Mutating a nanobody against a bacterial phosphotyrosine protein phosphatase I domain-containing protein

Target sequence: MKRKFLFVCSQNKWRSPTAEQIFSERTDIDVSSAGTNNDAENPLDTEQVEWADVIVAMERQHRTKIQQRFKTAINGKKIVVLGIPDNYRFMDSDLIRLLKEKMRRHFPN

Starting nanobody, numbered sequentially along the chain: QVQLVETGGGLVQAGGSLRLSCATSGFPFSYAGFGWYRQAPGKERELVASITSDGSTNYADSVKGRFTISRDNAKNTISLEMNSLKPDDTAVYYCNIARPRGGPPENWGQGTQVTVSS

This is the structural model for those sequences.
């Protein structure tokens, strides 16, 4: 049974989709991504929060929004904050390097 | 800088073949999936073929059996082999990095014109 990781930023346009794309290569986890804003490409909802075993927020503000909006669905789930600012486009090489560095200790293998 | 550059278009008779190429740079190619898209005059841009980072392919119904997408991880290129071309295949063809949910890519290049005459 694979651990399920949900990557979250505001718009689901650059940071969280890059994380979903690059970590989908792993065979030991399932990945998805969403955005906290109502106009995001894939807006975060209760079903996605319930699906995840680990929620990975790009910034503290995303964790705060998730905690406020989905208090019941979180049900004690781990929420990781990477501290990756909104400075990167989709598949940016520096973003990929940061994502890999900051996620290393959070993956099961 | 993420860059994708399309080449290989041209004028061809119906029933003919063309091979399009997409040169990429500015990102780690092996992590990415890609799509070939086309836009005919007066129509919206549409996905015609896609390939995942691990090589799985998908095709629009209108091109299945005629088009083949491939990738070359050593050269950081994507190709579209187009056979049995029809006038309806006339369009500007673009490649781009596929997004996880199939949403529209950003940063479109110039594309390459394919014109199929009857």
């Amino acid at each position: 049974m694979k651990r399920k990781f949900l990557f979250v930023c505001s718009q689901n346009k650059w940071r969280s989709p890059t994380a979903e794309q690059i970590f989908s290569e792993r065979t030991d986890i399932d990945v998805s991504s969403a955005g906290t804003n109502n106009d995001a490409e894939n807006p975060l909802d209760t079903e996605q929060v319930e699906w995840a075993d680990v929620i990975v927020a790009m910034e503290r503000q995303h964790r705060t929004k998730i905690q406020q909006r989905f208090k019941t669905a979180i049900n004690g789930k781990k929420i990781v904050v990477l501290g990756i600012p909104d400075n990167y486009r989709f598949m940016d090489s520096d973003l990929i390097r940061l994502l890999k560095e900051k996620m290393r200790r959070h993956f099961p293998n | 800088q993420v860059q994708l550059v399309e080449t290989g278009g041209g004028l061809v008779q119906a029933g003919g073949s063309l091979r399009l190429s997409c040169a990429t740079s500015g990102f780690p190619f092996s992590y990415a999936g890609f799509g070939w898209y086309r836009q005919a005059p007066g129509k919206e841009r549409e996905l015609v073929a896609s390939i995942t980072s691990d090589g799985s392919t998908n095709y629009a119904d209108s091109v299945k059996g005629r088009f083949t997408i491939s990738r070359d991880n050593a050269k950081n290129t994507i190709s579209l082999e187009m056979n049995s071309l029809k006038p309806d295949d006339t369009a500007v063809y673009y490649c781009n990095i596929a997004r996880p949910r199939g949403g529209p890519p950003e940063n479109w290049g110039q594309g390459t014109q394919v014109t199929v005459s009857s």

All structures and effects described here came from comparing computer predictions, not from measurements.

Mutant 1. G103R changed a CDR3 glycine that had no steady contact with the target. The mutant scored about level with the starting design, which remained the running best. R103 hydrogen-bonded to target N12, but binder R99 and R101 lost packing on target K13 and N42, so gains and losses may have cancelled.

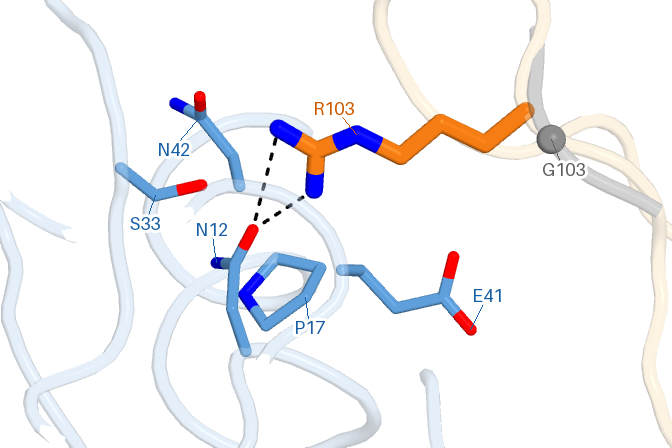
G103R near target N12, S33 and E41, with the old side chain gray, the new one orange and target residues blue. Here and below, any dashes link polar atoms that lie close in one sampled model; the text goes by what most predictions agree on, which may be fewer bonds.

Mutant 2. D54E/R101H altered a CDR2 aspartate with no steady contact and a CDR3 arginine that formed a salt bridge with target E20, hydrogen-bonded to S32 and the S33 backbone, and packed on N42. The pair was predicted to bind more tightly and became the running best. H101 hydrogen-bonded to target E20 and S33 and packed on E20 and N42, while E54 only grazed S24 and E25. A compact polar ring may suit this spot, though neither mutation was tested alone.

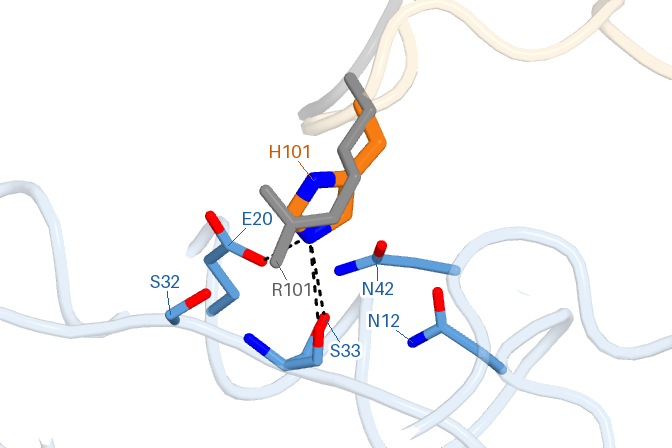
R101H with target E20, S32, S33 and N42.

Mutant 3. G33A/H101R replaced a CDR1 glycine lying lightly against target Q21 and the histidine bonded to target E20 and S33. It scored below the running best. A33 still only brushed Q21. R101 recovered its salt bridge with target E20, but binder R99 lost its own with target E41. This again suggested a preference for histidine, although the alanine could have contributed.

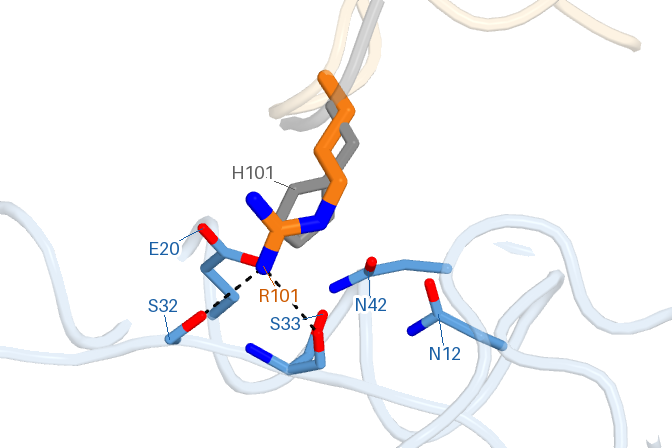
H101R with target E20, S32, S33 and N42.

Mutant 4. G33I/G103R replaced the same CDR1 glycine beside target Q21 and the CDR3 glycine, whose backbone now bonded to target E41. Tighter binding was predicted, and both mutations joined the running best. I33 packed on target Q21 and bonded to it through its backbone, as binder A98 now also did. R103 hydrogen-bonded to target N12 and packed on E41. Since G103R had made little difference in the starting design, the gain may have come from I33 or from the combination.

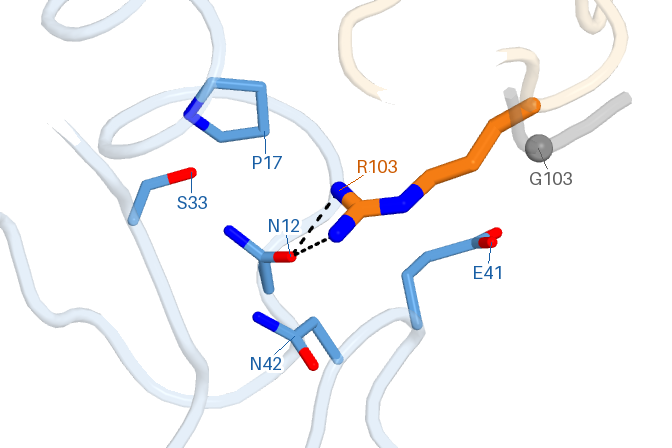
G103R among target N12, P17, S33, E41 and N42.

Mutant 5. P28S/R103H changed a CDR1 proline resting on target S93 and I96, and the arginine contacting target N12 and E41. This mutant was predicted to bind more weakly and was dropped. S28 made a backbone-to-backbone hydrogen bond with target M91, but H103 lost the N12 bond and scarcely reached E41. Shortening residue 103 plausibly cost more than the new bond returned.

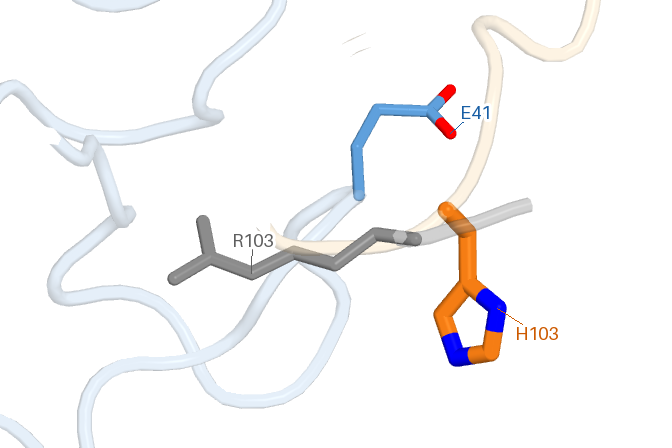
R103H beside target E41, with the old binder laid onto the new pose.

Mutant 6. In Y31L/E54D, the original CDR1 tyrosine had packed on target I22, E25 and K100 and hydrogen-bonded to K100, whereas the glutamate had only skimmed S24 and E25. The mutant scored far below the running best. No reliable pose emerged, so there were no new contacts to interpret. Losing the tyrosine seemed the likelier cause, since earlier designs had tolerated D54.

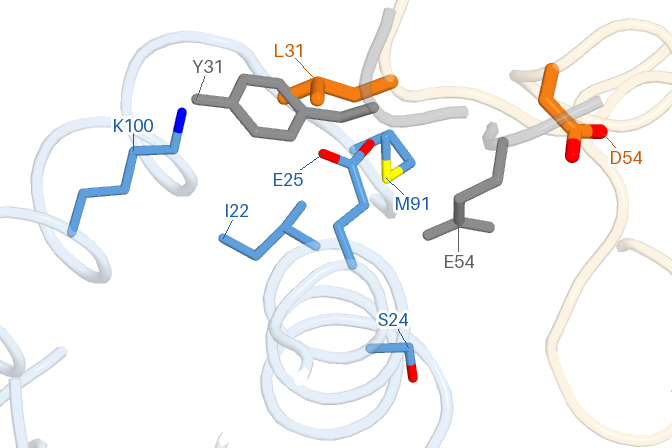
Y31L/E54D with target I22, S24, E25, M91 and K100.

Mutant 7. P28G alone removed the proline that lay against target S93 and I96. It was predicted to bind far more tightly and became the running best. G28 formed a backbone-to-backbone hydrogen bond with target M91, and binder F27 now packed on M91, although Y31 lost contacts with target I22 and E25 and its hydrogen bond to K100. Proline has no backbone NH and restricts the chain, so removing it probably let CDR1 settle against the target. Serine had made the same bond in mutant 5, where R103H may have masked a benefit.

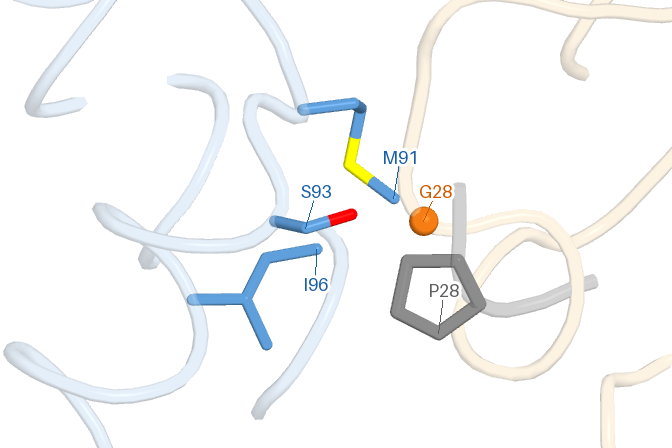
P28G with target M91, S93 and I96.

Mutant 8. F27L/R103Y replaced the phenylalanine on target M91 and the arginine, which by now formed a salt bridge with target E20, hydrogen-bonded to N12 and S33, and packed on N42. The pair scored far below the running best. L27 still packed on M91, but Y103 offered only a backbone bond to target E41. Losing arginine's charge and polar network was the more visible explanation, though the smaller residue at 27 may also have mattered.

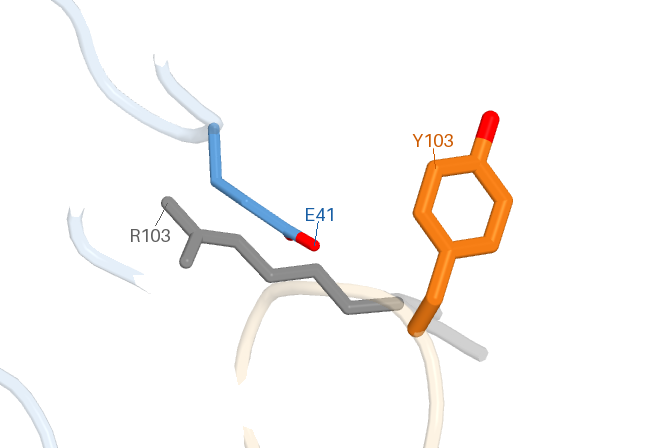
R103Y beside target E41, with the old binder laid onto the new pose.

Mutant 9. I33K/F34M changed the isoleucine, now packed on target E25, and a neighboring phenylalanine with no steady target contact. It scored above the running best and took its place. K33 bonded to E25 through its backbone, while M34 also stayed clear of the target. Binder I97 gained packing on target Q21, and R103 formed a salt bridge with E41. Lysine may suit the acidic surroundings, but it made no salt bridge itself, and an indirect effect of M34 was equally possible.

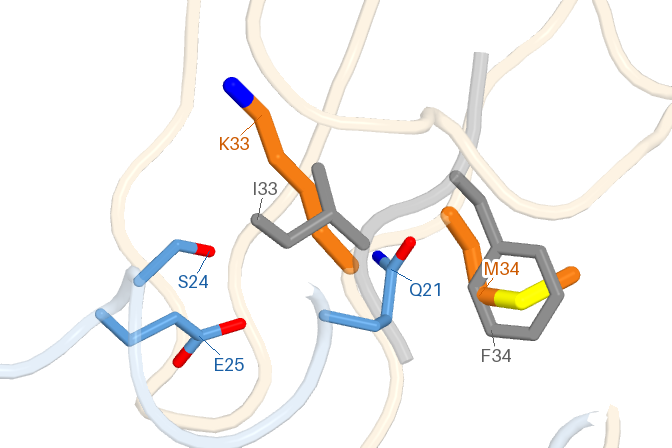
I33K/F34M with target Q21, S24 and E25.

Mutant 10. G28Y/Y31F altered the glycine bonded to the target's M91 backbone and the tyrosine packed on target I96 and K100. Predicted binding was much weaker, and neither mutation was kept. Y28 retained the backbone bond and added packing on target S93 and I96, while F31 packed as the tyrosine had. However, binder F27, K33 and I97 lost contacts with target M91, E25 and Q21, respectively. Bulk at 28 may have displaced the loop, or the missing hydroxyl at 31 may have mattered.

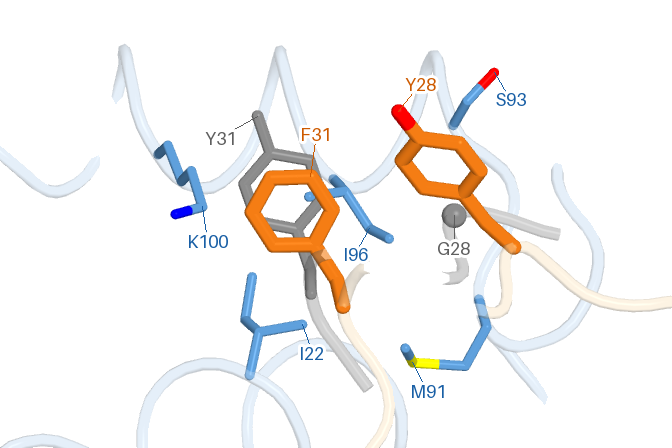
G28Y/Y31F with target I22, M91, S93, I96 and K100.

Mutant 11. S53G/R99G removed a CDR2 serine that hydrogen-bonded to target E25 through both side chain and backbone, and the CDR3 arginine paired with target E41. The mutant fell far below the running best. G53 only brushed E25, and G99 made just slight contact with target Q21 and F90. Stripping polar anchors from separate loops probably explained the drop, but their shares could not be separated.

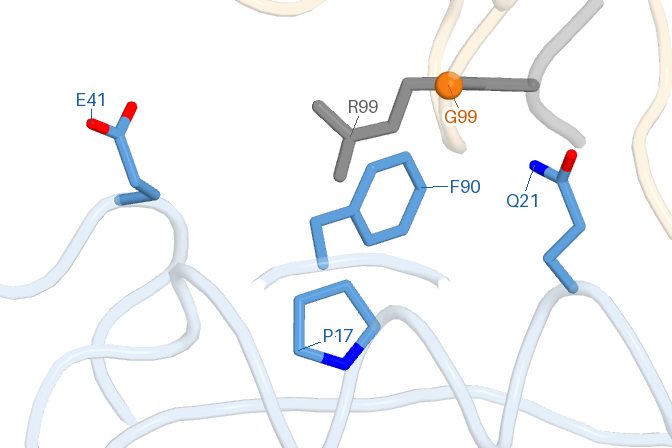
R99G with target P17, Q21, E41 and F90.

Mutant 12. R99E reversed the charge of the arginine that formed a salt bridge with target E41. It was predicted to bind more weakly, leaving the running best unchanged. E99 packed on target F90 instead, and binder K33 and S53 lost their backbone bonds to target E25. Glutamate cannot replace arginine as a partner for E41, so this single mutation supported a need for positive charge at 99.

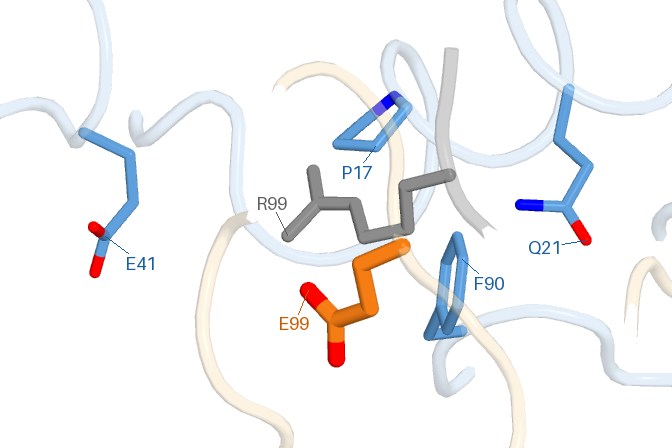
R99E with target P17, Q21, E41 and F90.

Mutant 13. Y31L/R103K replaced the tyrosine on target I96 and K100 and the arginine that bonded to target N12 and paired with E41. It scored far below the running best. As in mutant 6, the model found no dependable pose. The shared Y31L was the natural suspect, though lysine, despite keeping the charge, might not reproduce arginine's hydrogen bonds.

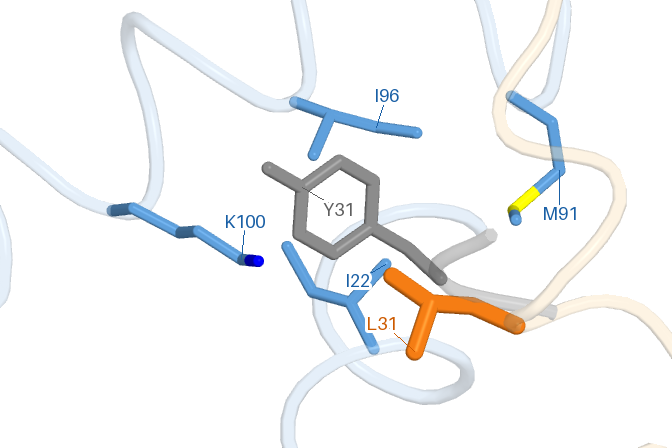
Y31L with target I22, M91, I96 and K100.

Mutant 14. K33T/P100K changed the lysine whose backbone bonded to target E25 and a CDR3 proline nestled against target E20, Q21 and S24. Much weaker binding was predicted, and the pair was discarded. T33 kept the backbone bond and added a side-chain bond to E25. The binder's new K100 packed only on target S24, and R99 lost its salt bridge with target E41. The proline may have both fitted this helix surface and held CDR3 in shape.

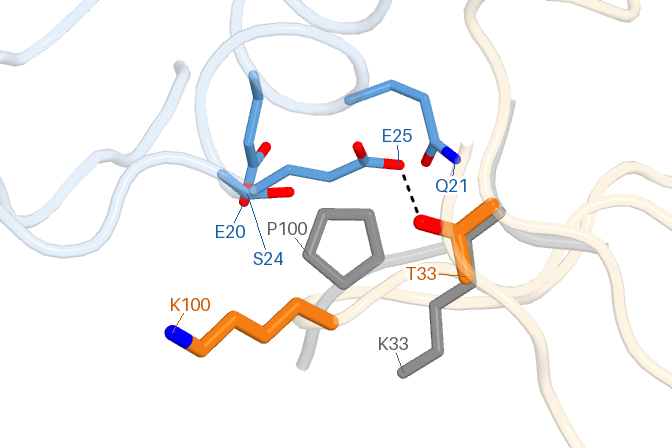
K33T/P100K with target E20, Q21, S24 and E25.

Mutant 15. K33R/P100V revisited the lysine at target E25 and the proline on target E20, Q21 and S24. The mutant scored far below the running best. R33 lost the E25 bond and merely grazed target Q21, while V100 packed on Q21 and made a backbone bond to it. Binder R99 again lost target E41, and R103 lost N12. The repeated disturbance of CDR3 pointed to the missing proline, although position 33 had changed both times too.

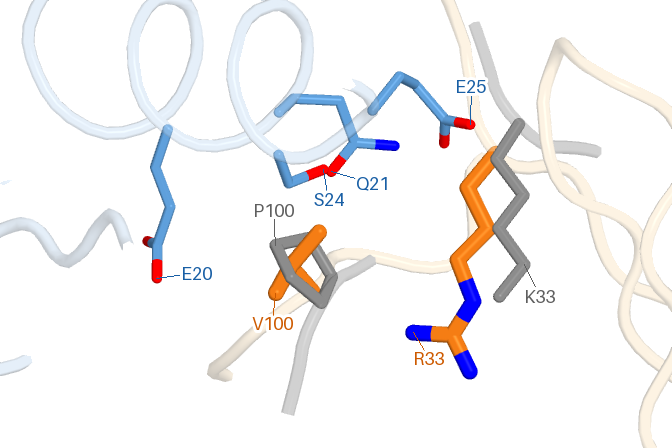
K33R/P100V with target E20, Q21, S24 and E25.

Mutant 16. G28L/Y31N replaced the glycine bonded to target M91 and the tyrosine lying on target I96 and K100. It was predicted to bind far more weakly and was not kept. L28 preserved the backbone bond and packed on target S93 and I96, but N31 only brushed its target neighbors, and binder R103 lost its salt bridge with target E41. Asparagine was probably too small to replace the ring, and bulk at 28 may have added to the loss.

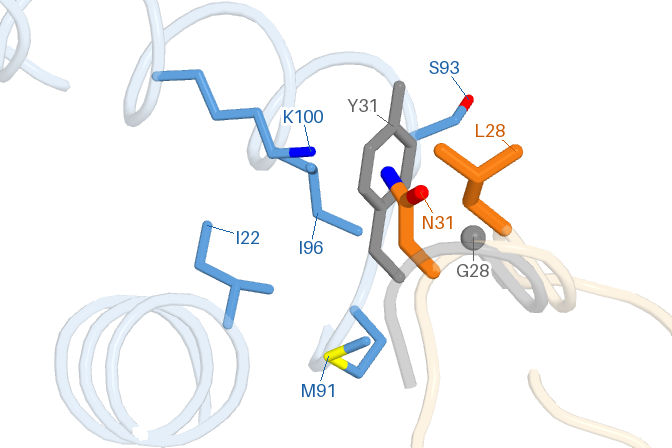
G28L/Y31N with target I22, M91, S93, I96 and K100.

The best design overall was mutant 9, carrying P28G, G33K, F34M, D54E, R101H and G103R. It scored far above the starting design, and its interface was predicted with confidence.

Final sequence: QVQLVETGGGLVQAGGSLRLSCATSGFGFSYAKMGWYRQAPGKERELVASITSEGSTNYADSVKGRFTISRDNAKNTISLEMNSLKPDDTAVYYCNIARPHGRPPENWGQGTQVTVSS

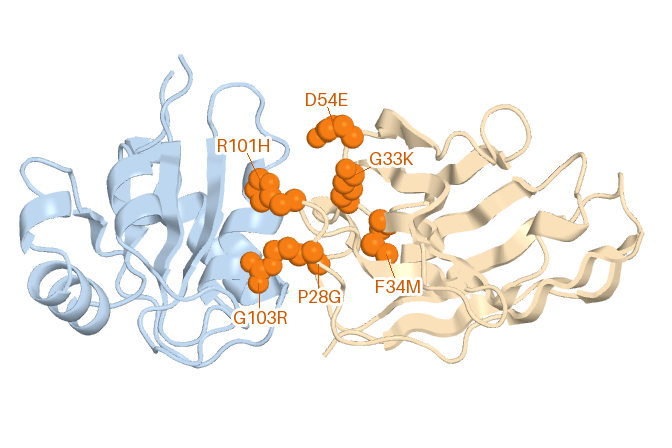
The final complex, with the target pale blue, the binder pale orange and side chains that differ from the start as orange spheres.

In CDR1, the predictions favored glycine at binder position 28, bonding to the target's M91 backbone, with F27 packed on M91 and tyrosine at 31 against target I96 and K100. Removing the proline at 28 gave the clearest gain from a single mutation. Target E25 took hydrogen bonds from the binder's K33 backbone and from the small, polar S53.

In CDR3, they favored arginines at 99 and 103 facing target E41, with R103 also reaching N12. Proline at 100 fitted against target E20, Q21 and S24, and histidine at 101 bonded to E20. Binder I97 packed on target Q21 and F90, and the A98 backbone bonded to Q21, though neither position was varied.

The predictions argued most directly against proline at 28 and negative charge at 99. Bulk at 28 and replacement of F27, Y31, S53, P100 or R103 also looked best avoided, although that evidence came from paired mutations.